The target was the glycine cleavage system H protein, the lipoyl-bearing carrier in glycine breakdown. The site combined helical surface with neighbouring loops and a little strand, and the binder was an antibody Fv.

Target sequence: MAKAITELIFRDDLFYSDKHTWAKIEGEFVKIGITDFAQDQLGEILFVELPAVGDTYKKNDTFGQAESAKSVSQLYMPLSGSIVEINNLIEDSAEYVNEEPYDKGWMIVVEYSDSDEIEGLLSKLEYRQQIIAVSA

Starting design: VH: EVQLVQSGAEVKKPGSSVKVSCKASGGTFSRYMISWVRQAPGQGLEWMGVIEPLFGDTNYAQKFQGRVTITADESTSTAYMELSSLRSEDTAVYYCARFGENFTGLEYWGQGTLVTVSS VL: NFMLTQPHSVSESPGKTVTISCTRSSGNIAIGKVQWYQQRPGSAPTTVIYENNKRPSGVPDRFSGSIDSSSNSASLTISGLKTEDEADYYCQSLDNFLSILVFGGGTKLTVL

Folding the sequences together gives this model.
């Protein structure tokens, strides 16, 4: 059952994509996962498929997928770069993506290749307004 | 059609506060952000801050941080801007403005409220 | 943060074309989406361009907006200039990083 919009969590220290990923910029690296909205829409996540360390992607490329009882959803890169770390914990314990999407549910760490793409990400306010618009 | 109707002009003494209202009609109040923008006589537009009525979250321009409070009341479809510790340089027309659906900018503007701060 | 710089004033004759520039001091003008507001004397501003080059309903197609990445600027172009176009014009962009609105200093358009 979908949460009311006011029950969803949005973080000030993150950027977001229109494909419902969050990005935390940490120097030359970015930590990535899916938003509280995305995990709520998917429902209970049964399986998450992540890429290999060393794989290289462009913005909007699929880097993995999440499977729930409702559907299989593709996971999209919010920016271009190379995978330097994956969260092995969620491959065994996919429920962390539901329970703590911004903390234990993180998915990949990327060494980003194009800093202009960071400026194109959505702020909390921009992303939240996008969610409000589609929930009308 | 969306309309934003603001409270009337005010004359204030230095050191006091002013609270300007902005009543929205013709749309869904809580789903759109409301900004406040002021314009001193003969000067340009100056952004003051924004509220998301649905969440009650605000973001203020650094210049006004600590002096401005923006609030919203969904039951009356009204946003408010309160500016404290007024000085003569706060004399301006204060506008409320609503963001559009794609929230790239301000789509609907109130008529403006003149606030005069004089001793 | 960045600043948006506009010429202080521009003027042109009726029927001609005028262009008002809006230059961003840092970052990339193309990312922040640019709005243009028209303000006639004694009136509230109204939106004439949003998202760089889009017109709200009711705004004549002689108003157009554009972006030039090489000069890091946006432009408002008004063709077929009419005396009723005499107004102040403001550009505005969103600072995505700080979630704040940035306005240009404004340009007074005089139609001679």
């Amino acid at each position: 059952m979908a949460k009311a919009i006011t029950e969803l969590i949005f973080r000030d220290d993150l950027f977001y994509s229109d494909k419902h990923t969050w990005a935390k910029i940490e120097g030359e690296f970015v930590k990535i996962g899916i938003t509280d909205f995305a995990q709520d829409q998917l429902g209970e996540i049964l399986f998450v498929e992540l890429p290999a360390v060393g794989d290289t992607y462009k913005k909007n490329d699929t880097f993995g997928q999440a499977e729930s009882a409702k559907s299989v959803s593709q996971l999209y890169m919010p920016l271009s770069g190379s995978i330097v770390e994956i969260n092995n914990l969620i491959e065994d314990s996919a429920e962390y993506v539901n329970e703590e999407p911004y903390d234990k549910g993180w998915m990949i760490v990327v060494e980003y290749s194009d800093s202009d793409e960071i400026e194109g990400l959505l702020s909390k306010l921009e992303y939240r307004q996008q969610i409000i618009a589609v929930s009308a | 059609e969306v309309q934003l109707v603001q409270s009337g002009a005010e004359v204030k003494k230095p050191g006091s506060s002013v609270k300007v209202s902005c009543k929205a009609s013709g749309g869904t109040f809580s789903r759109y952000m409301i900004s406040w923008v002021r314009q001193a006589p003969g000067q340009g537009l100056e952004w003051m801050g924004v509220i998301e009525p649905l969440f009650g979250d605000t973001n203020y321009a650094q210049k006004f941080q600590g002096r401005v409070t923006i609030t919203a009341d969904e039951s009356t479809s009204t946003a408010y801007m309160e500016l404290s510790s007024l000085r003569s340089e706060d004399t301006a027309v204060y506008y409320c403005a609503r963001f559009g659906e794609n929230f790239t900018g301000l789509e609907y503007w109130g008529q403006g409220t003149l606030v005069t701060v004089s001793s | 943060n960045f600043m948006l710089t506009q010429p202080h004033s521009v003027s042109e004759s009726p029927g001609k074309t005028v262009t008002i520039s809006c230059t961003r001091s840092s970052g990339n003008i193309a990312i922040g989406k640019v709005q243009w507001y028209q303000q006639r004397p004694g009136s509230a501003p109204t939106t004439v361009i949003y998202e760089n080059n889009k017109r709200p309903s009711g705004v004549p197609d002689r108003f157009s907006g554009s972006i030039d990445s090489s000069s890091n600027s946006a432009s408002l172009t008004i063709s077929g200039l009419k005396t009723e176009d005499e107004a102040d014009y403001y550009c505005q962009s969103l600072d995505n990083f700080l979630s704040i609105l940035v306005f240009g200093g404004g340009t007074k358009l005089t139609v001679l």

Binder residues carry H: or L: for the heavy or light chain, and target residues have no prefix. Numbering is sequential along each chain and follows no antibody scheme. All structures and binding effects came from computation, not measurement.

In the starting model, H:L54 and H:F55 of CDR-H2 covered a hydrophobic patch formed by I5, T6, F10 and I132. Beside it, H:D57 formed salt bridges with K124 and R128, and H:E52 also paired with R128. H:M33 lay against Q129, H:F103 and L:L94 against E126, and other light-chain residues reached F15, E119 and S123. This design was the first lead.

## Step 1: H:F55I

With H:F55I, the complex was predicted to form less readily, and the mutation was dropped. The phenylalanine had rested against I5, T6, F10, R128 and I132, whereas the variant could not be placed reliably on the target. Isoleucine is also hydrophobic, but probably lacked the reach and flat face needed to span this patch.

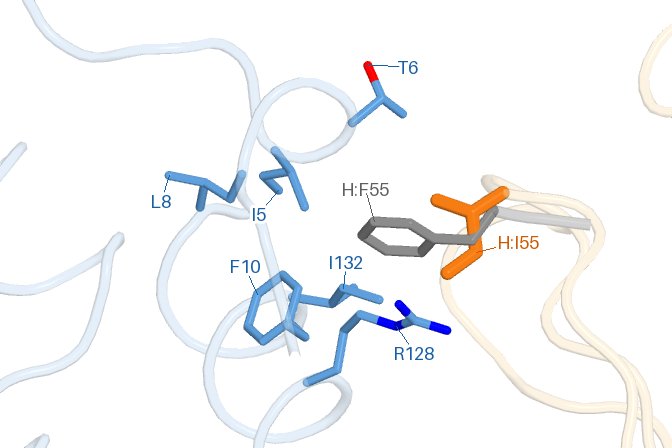
H:F55I overlaid on the earlier pose near I5, F10 and I132, with the old side chain gray, the new one orange and target residues blue. Dashes in these pictures mark polar contacts in a single prediction; the text goes by what most predictions agree on, which may be fewer bonds.

## Step 2: H:G56D + H:F103Y + L:P56R

There was reason to expect that H:G56D + H:F103Y + L:P56R weakened binding, so the current lead stood. Of the original residues, only H:F103 in CDR-H3 had a steady partner, E126. The variant's binding geometry was uncertain. Losing glycine beside H:F55 may have strained CDR-H2, but no single mutation could be blamed.

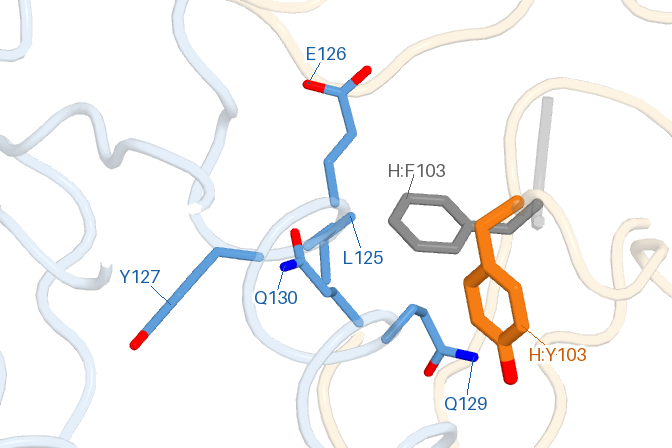
H:F103Y overlaid on the earlier pose, with L125, E126 and Q129.

## Step 3: L:N28S

L:N28S seemed to leave the predicted affinity lower and was not kept. This CDR-L1 asparagine had grazed D116 and E119, while the shorter serine grazed only E119. Such marginal contacts did little to explain the loss.

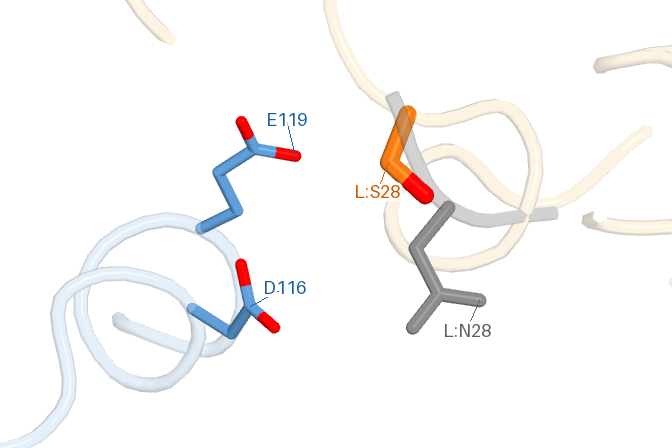
L:N28S beside D116 and E119.

## Step 4: L:G27D

L:G27D was predicted to make the antibody bind worse and was discarded. The CDR-L1 glycine had been just within reach of E119, and no dependable pose emerged for the variant. Repulsion between aspartate and E119 was a plausible cause, as was the loss of glycine's backbone freedom.

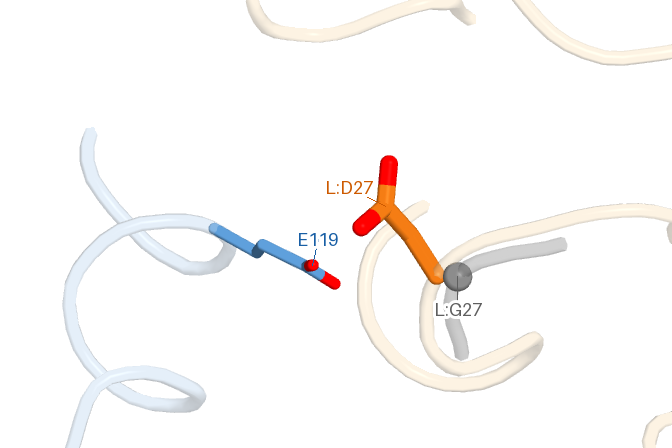
L:G27D overlaid on the earlier pose, near E119.

## Step 5: H:E101N + L:G32R + L:F97I

The H:E101N + L:G32R + L:F97I variant was predicted to associate far more readily and became the current lead. Where L:G32 had made no lasting contact, arginine reached from CDR-L1 to hydrogen-bond with the backbone of E119 and L121 and form a salt bridge with E126. Its long, positive side chain suited this acidic surface.

L:I97 kept the phenylalanine's contact with F15, and H:N101 brushed Q129 as well as A133. L:N96 also gained packing against E119. The arginine offered the most visible explanation, although its contribution was not isolated.

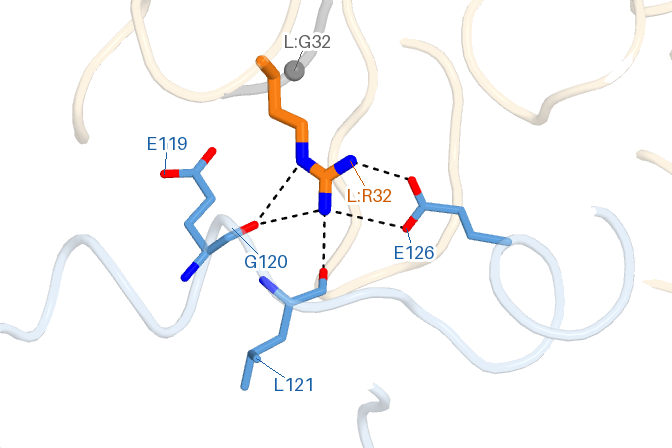
L:G32R with E119, L121 and E126.

## Step 6: H:R31N + H:F103Y

After H:R31N + H:F103Y, the complex was expected to form about as readily, and the current lead was retained. In CDR-H1, asparagine still lay against I132 but lost arginine's hydrogen bond to that residue's backbone. Tyrosine kept the contact with E126 but not the one H:F103 now made with L125. These losses appeared to be tolerated.

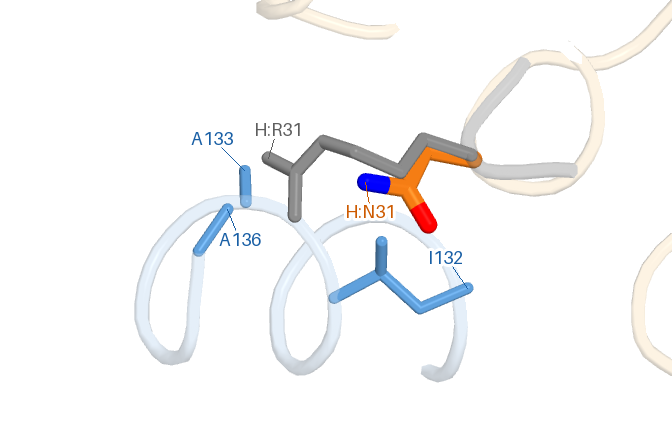
H:R31N with I132, A133 and A136.

## Step 7: H:F103Y

H:F103Y alone was expected to make binding neither stronger nor weaker and was not adopted. This time tyrosine met both L125 and E126, as phenylalanine had. The shared ring probably did the work, with no evident benefit from the hydroxyl.

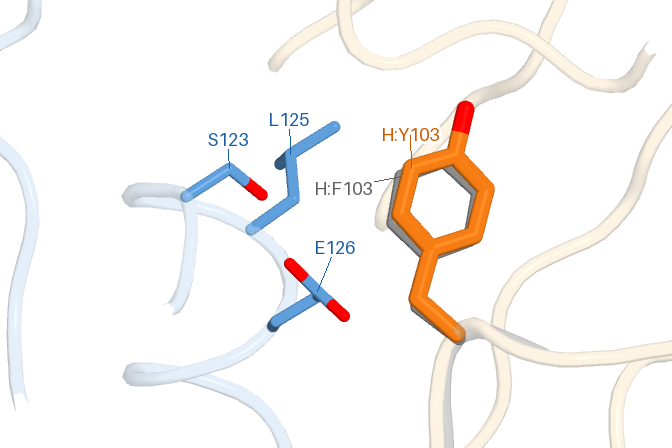
H:F103Y with S123, L125 and E126.

## Step 8: H:E52Q

H:E52Q appeared to raise the computed affinity and was carried forward. The CDR-H2 glutamate had contacted L125, formed a salt bridge with R128 and hydrogen-bonded to Q129. Glutamine kept the Q129 bond and leaned on I132 instead. Elsewhere, the H:R31 backbone gained a hydrogen bond to Q129, while L:N96 lost its packing against E119.

Because H:D57 already paired with R128, another acid may have contributed too little to repay the cost of shedding its water. A neutral amide is easier to bury and can both donate and accept hydrogen bonds.

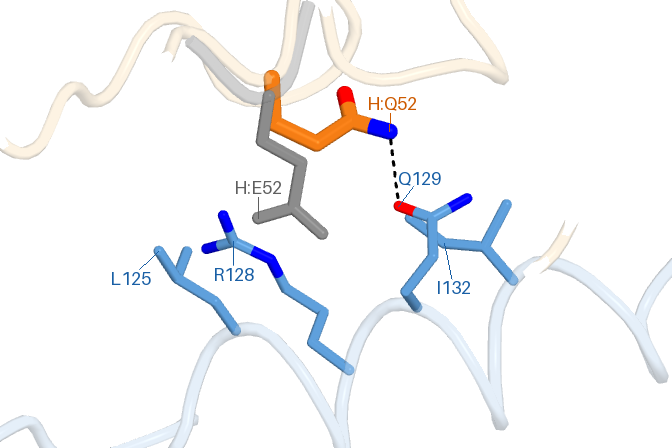
H:E52Q among L125, R128, Q129 and I132.

## Step 9: H:R31N

With H:R31N alone, the antibody was modelled to bind about the same, leaving the current lead in place. The hydrogen bond to the I132 backbone disappeared, but packing on I132 and the backbone-mediated bond to Q129 survived. H:Q52 gained contact with L125 and R128, including a hydrogen bond to the latter, which may have compensated.

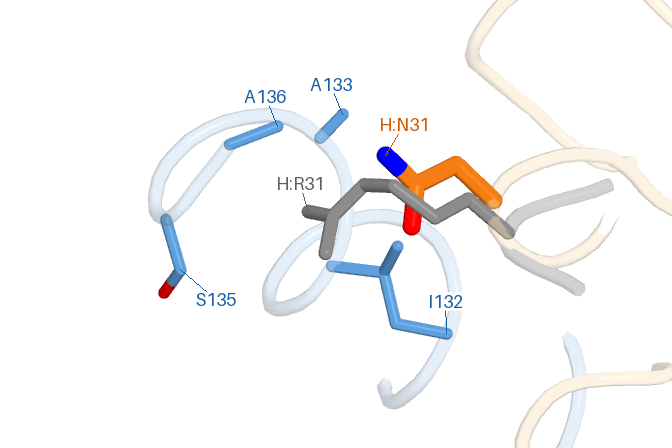
H:R31N near I132, A133, S135 and A136.

## Step 10: H:R31N + L:S99D

The H:R31N + L:S99D variant was computed to associate more readily than the current lead and replaced it. H:N31 behaved as in step 9. In CDR-L3, serine had only skimmed S123 and L125, whereas aspartate hydrogen-bonded to S123 and settled against L125. H:Q52 gained packing on L125 and hydrogen bonds to R128 and the L125 backbone.

Since H:R31N alone had been neutral on the same background, L:S99D was the likely source of the gain. Its carboxylate plausibly made a good acceptor for the S123 hydroxyl.

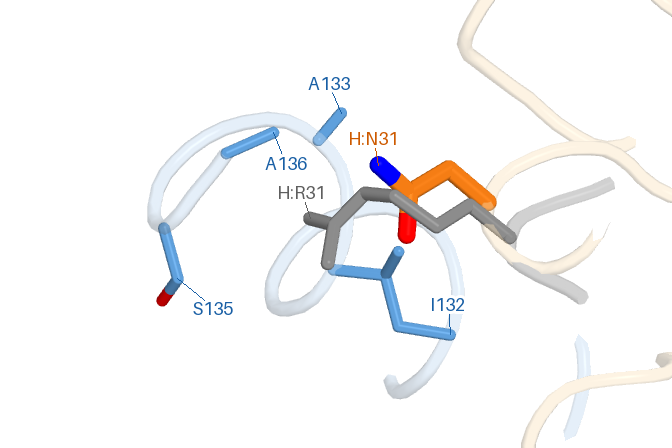
H:R31N alongside I132, A133, S135 and A136.

## Step 11: H:Q52E + L:R32N + L:N96R

With H:Q52E + L:R32N + L:N96R, the complex was predicted to form far less readily, and the set was rejected. H:E52 regained the R128 salt bridge but lost L125 and I132. L:N32 managed only a hydrogen bond to E119, giving up L121 and E126. L:R96 took over the E126 salt bridge but lost asparagine's bond to the I118 backbone.

Backbone bonds from H:N31 and H:N101 to Q129 also vanished, as did the contact of H:F55 with I132. Charge pairing apparently could not make up for this wider disruption.

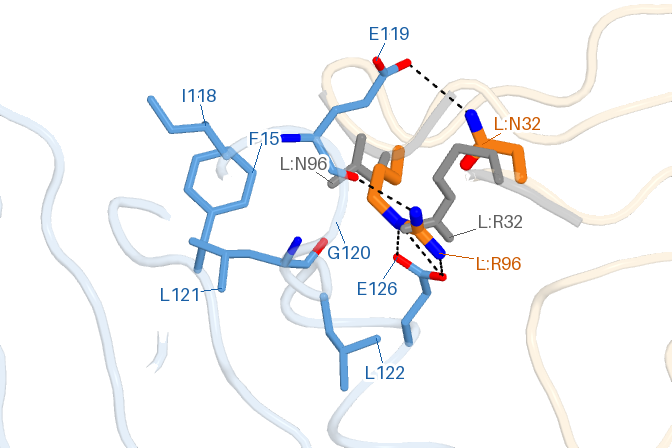
L:N96R and L:R32N with I118, E119, L121 and E126.

## Step 12: H:D57E + L:R32Y + L:D99N

There was reason to expect far weaker binding from H:D57E + L:R32Y + L:D99N, and none was kept. H:E57 preserved the salt bridges to K124 and R128 but brought its charge close to the acidic D12. L:Y32 merely rested on E119, without arginine's backbone bonds or E126 salt bridge. L:N99 retained aspartate's contacts, while H:M33 and H:Q52 lost hold of L125. Both the repulsion and the missing arginine may have contributed.

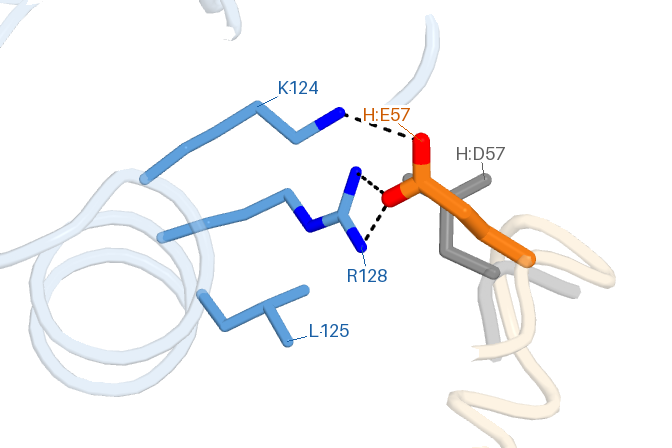
H:D57E with K124, L125 and R128.

## Step 13: H:D57K + L:L94D

H:D57K + L:L94D seemed to leave the predicted affinity far lower, and the current lead was unchanged. No trustworthy pose was obtained, but the old contacts suggested charge conflicts. Lysine replaced the acidic partner of K124 and R128, and aspartate replaced a leucine lying against E126. Their effects could not be separated.

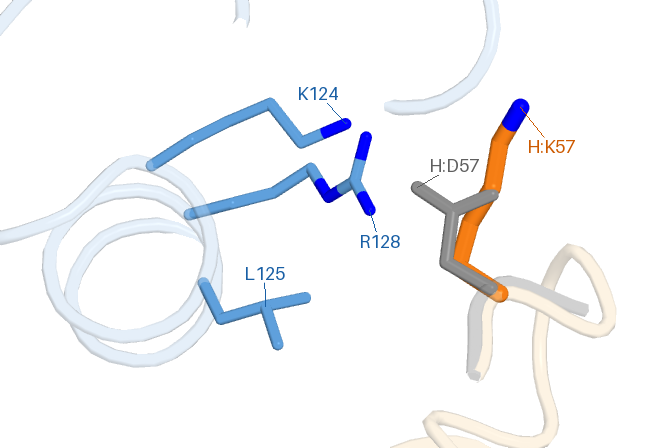
H:D57K overlaid on the earlier pose, with K124, L125 and R128.

## Step 14: H:F55Y + H:F103W + L:R32K

H:F55Y + H:F103W + L:R32K was modelled to make the antibody bind worse and was set aside. H:Y55 hydrogen-bonded to the I5 backbone but lost F10 and I132, and the bulkier H:W103 lost L125. L:K32 kept the E126 salt bridge and the L121 backbone bond, but not the bond to E119. H:Q52 also lost its L125 contacts and R128 hydrogen bond. Each conservative mutation thus reproduced only part of the original fit.

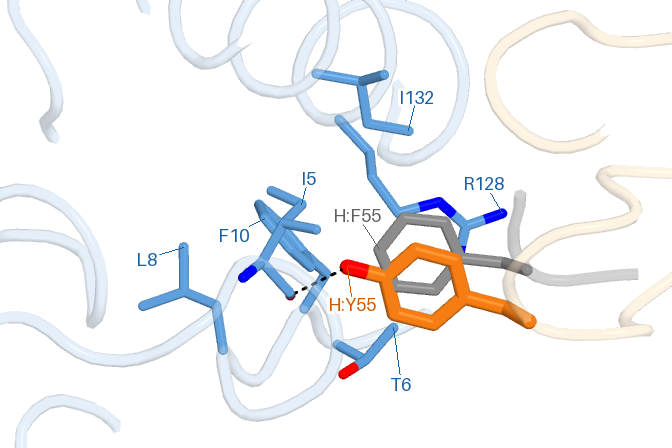
H:F55Y with I5, T6, F10, R128 and I132.

## Step 15: H:F103H

The H:F103H variant was predicted to associate less readily than the current lead, which remained. Histidine contacted Q129 instead of L125 and E126, and the H:N101 backbone lost its bond to Q129, although L:D99 gained packing on S123. The smaller, more polar ring was probably a poorer cover for L125 than phenylalanine or tyrosine.

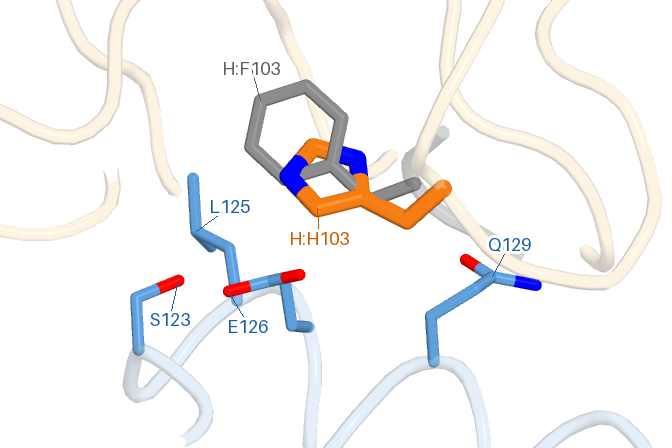
H:F103H with L125, E126 and Q129.

## Step 16: H:V50I

After H:V50I, the complex was expected to form less readily, so valine stayed. Either residue at this CDR-H2 position only grazed L125. However, H:M33 lost its contact with L125, and H:N101 its backbone bond to Q129, suggesting that the added bulk disturbed nearby loops.

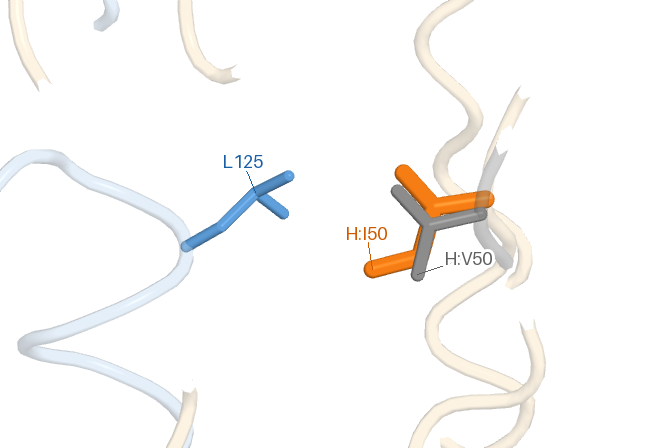
H:V50I beside L125.

## Step 17: H:D57P + L:I31L

H:D57P + L:I31L was expected to weaken binding and was not carried forward. Proline gave up the salt bridges to K124 and R128, and leucine kept isoleucine's contact with E119 but not D116. H:Q52 lost its L125 contacts and R128 hydrogen bond. New contacts from H:T58 to L125, and from L:D99 to S123 and L125, apparently did not compensate.

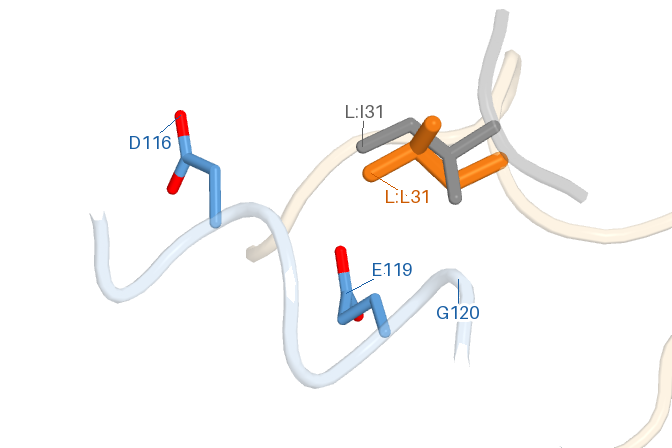
L:I31L with D116, E119 and G120.

## The resulting design

The best design came from step 10 and was predicted to bind far better than the start, with a confidently modelled interface. It carried H:R31N + H:E52Q + H:E101N + L:G32R + L:F97I + L:S99D.

Final design: VH: EVQLVQSGAEVKKPGSSVKVSCKASGGTFSNYMISWVRQAPGQGLEWMGVIQPLFGDTNYAQKFQGRVTITADESTSTAYMELSSLRSEDTAVYYCARFGNNFTGLEYWGQGTLVTVSS VL: NFMLTQPHSVSESPGKTVTISCTRSSGNIAIRKVQWYQQRPGSAPTTVIYENNKRPSGVPDRFSGSIDSSSNSASLTISGLKTEDEADYYCQSLDNILDILVFGGGTKLTVL

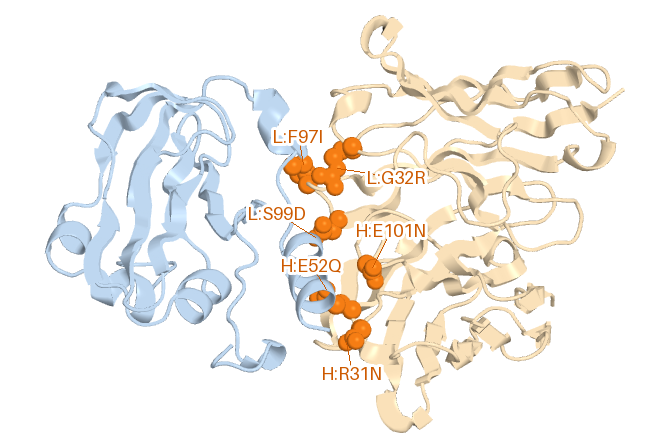
The final complex, with the target pale blue, the binder pale orange and side chains that differ from the start as orange spheres.

On the heavy chain, the predictions favored H:F55 across the hydrophobic patch, the short acid H:D57 facing K124 and R128, and the neutral amide H:Q52 among L125, R128 and Q129. Phenylalanine or tyrosine served at H:103 over L125 and E126, and H:31 accepted arginine or asparagine. On the light chain, they favored L:D99 beside S123, and L:R32 reaching E126 and the backbone of E119 and L121, with L:N96 bonding to the same stretch. Support for H:D57, L:R32 and L:N96 came only from contacts and combined mutations.

The predictions disfavored isoleucine at H:55, histidine at H:103, extra bulk at H:50 and, for unclear reasons, serine at L:28. They also went against variants that put an acid near E119 or E126, or a base opposite K124 and R128. Overall, they favored side chains that matched the local charge while preserving hydrophobic packing and hydrogen bonds to the target's backbone.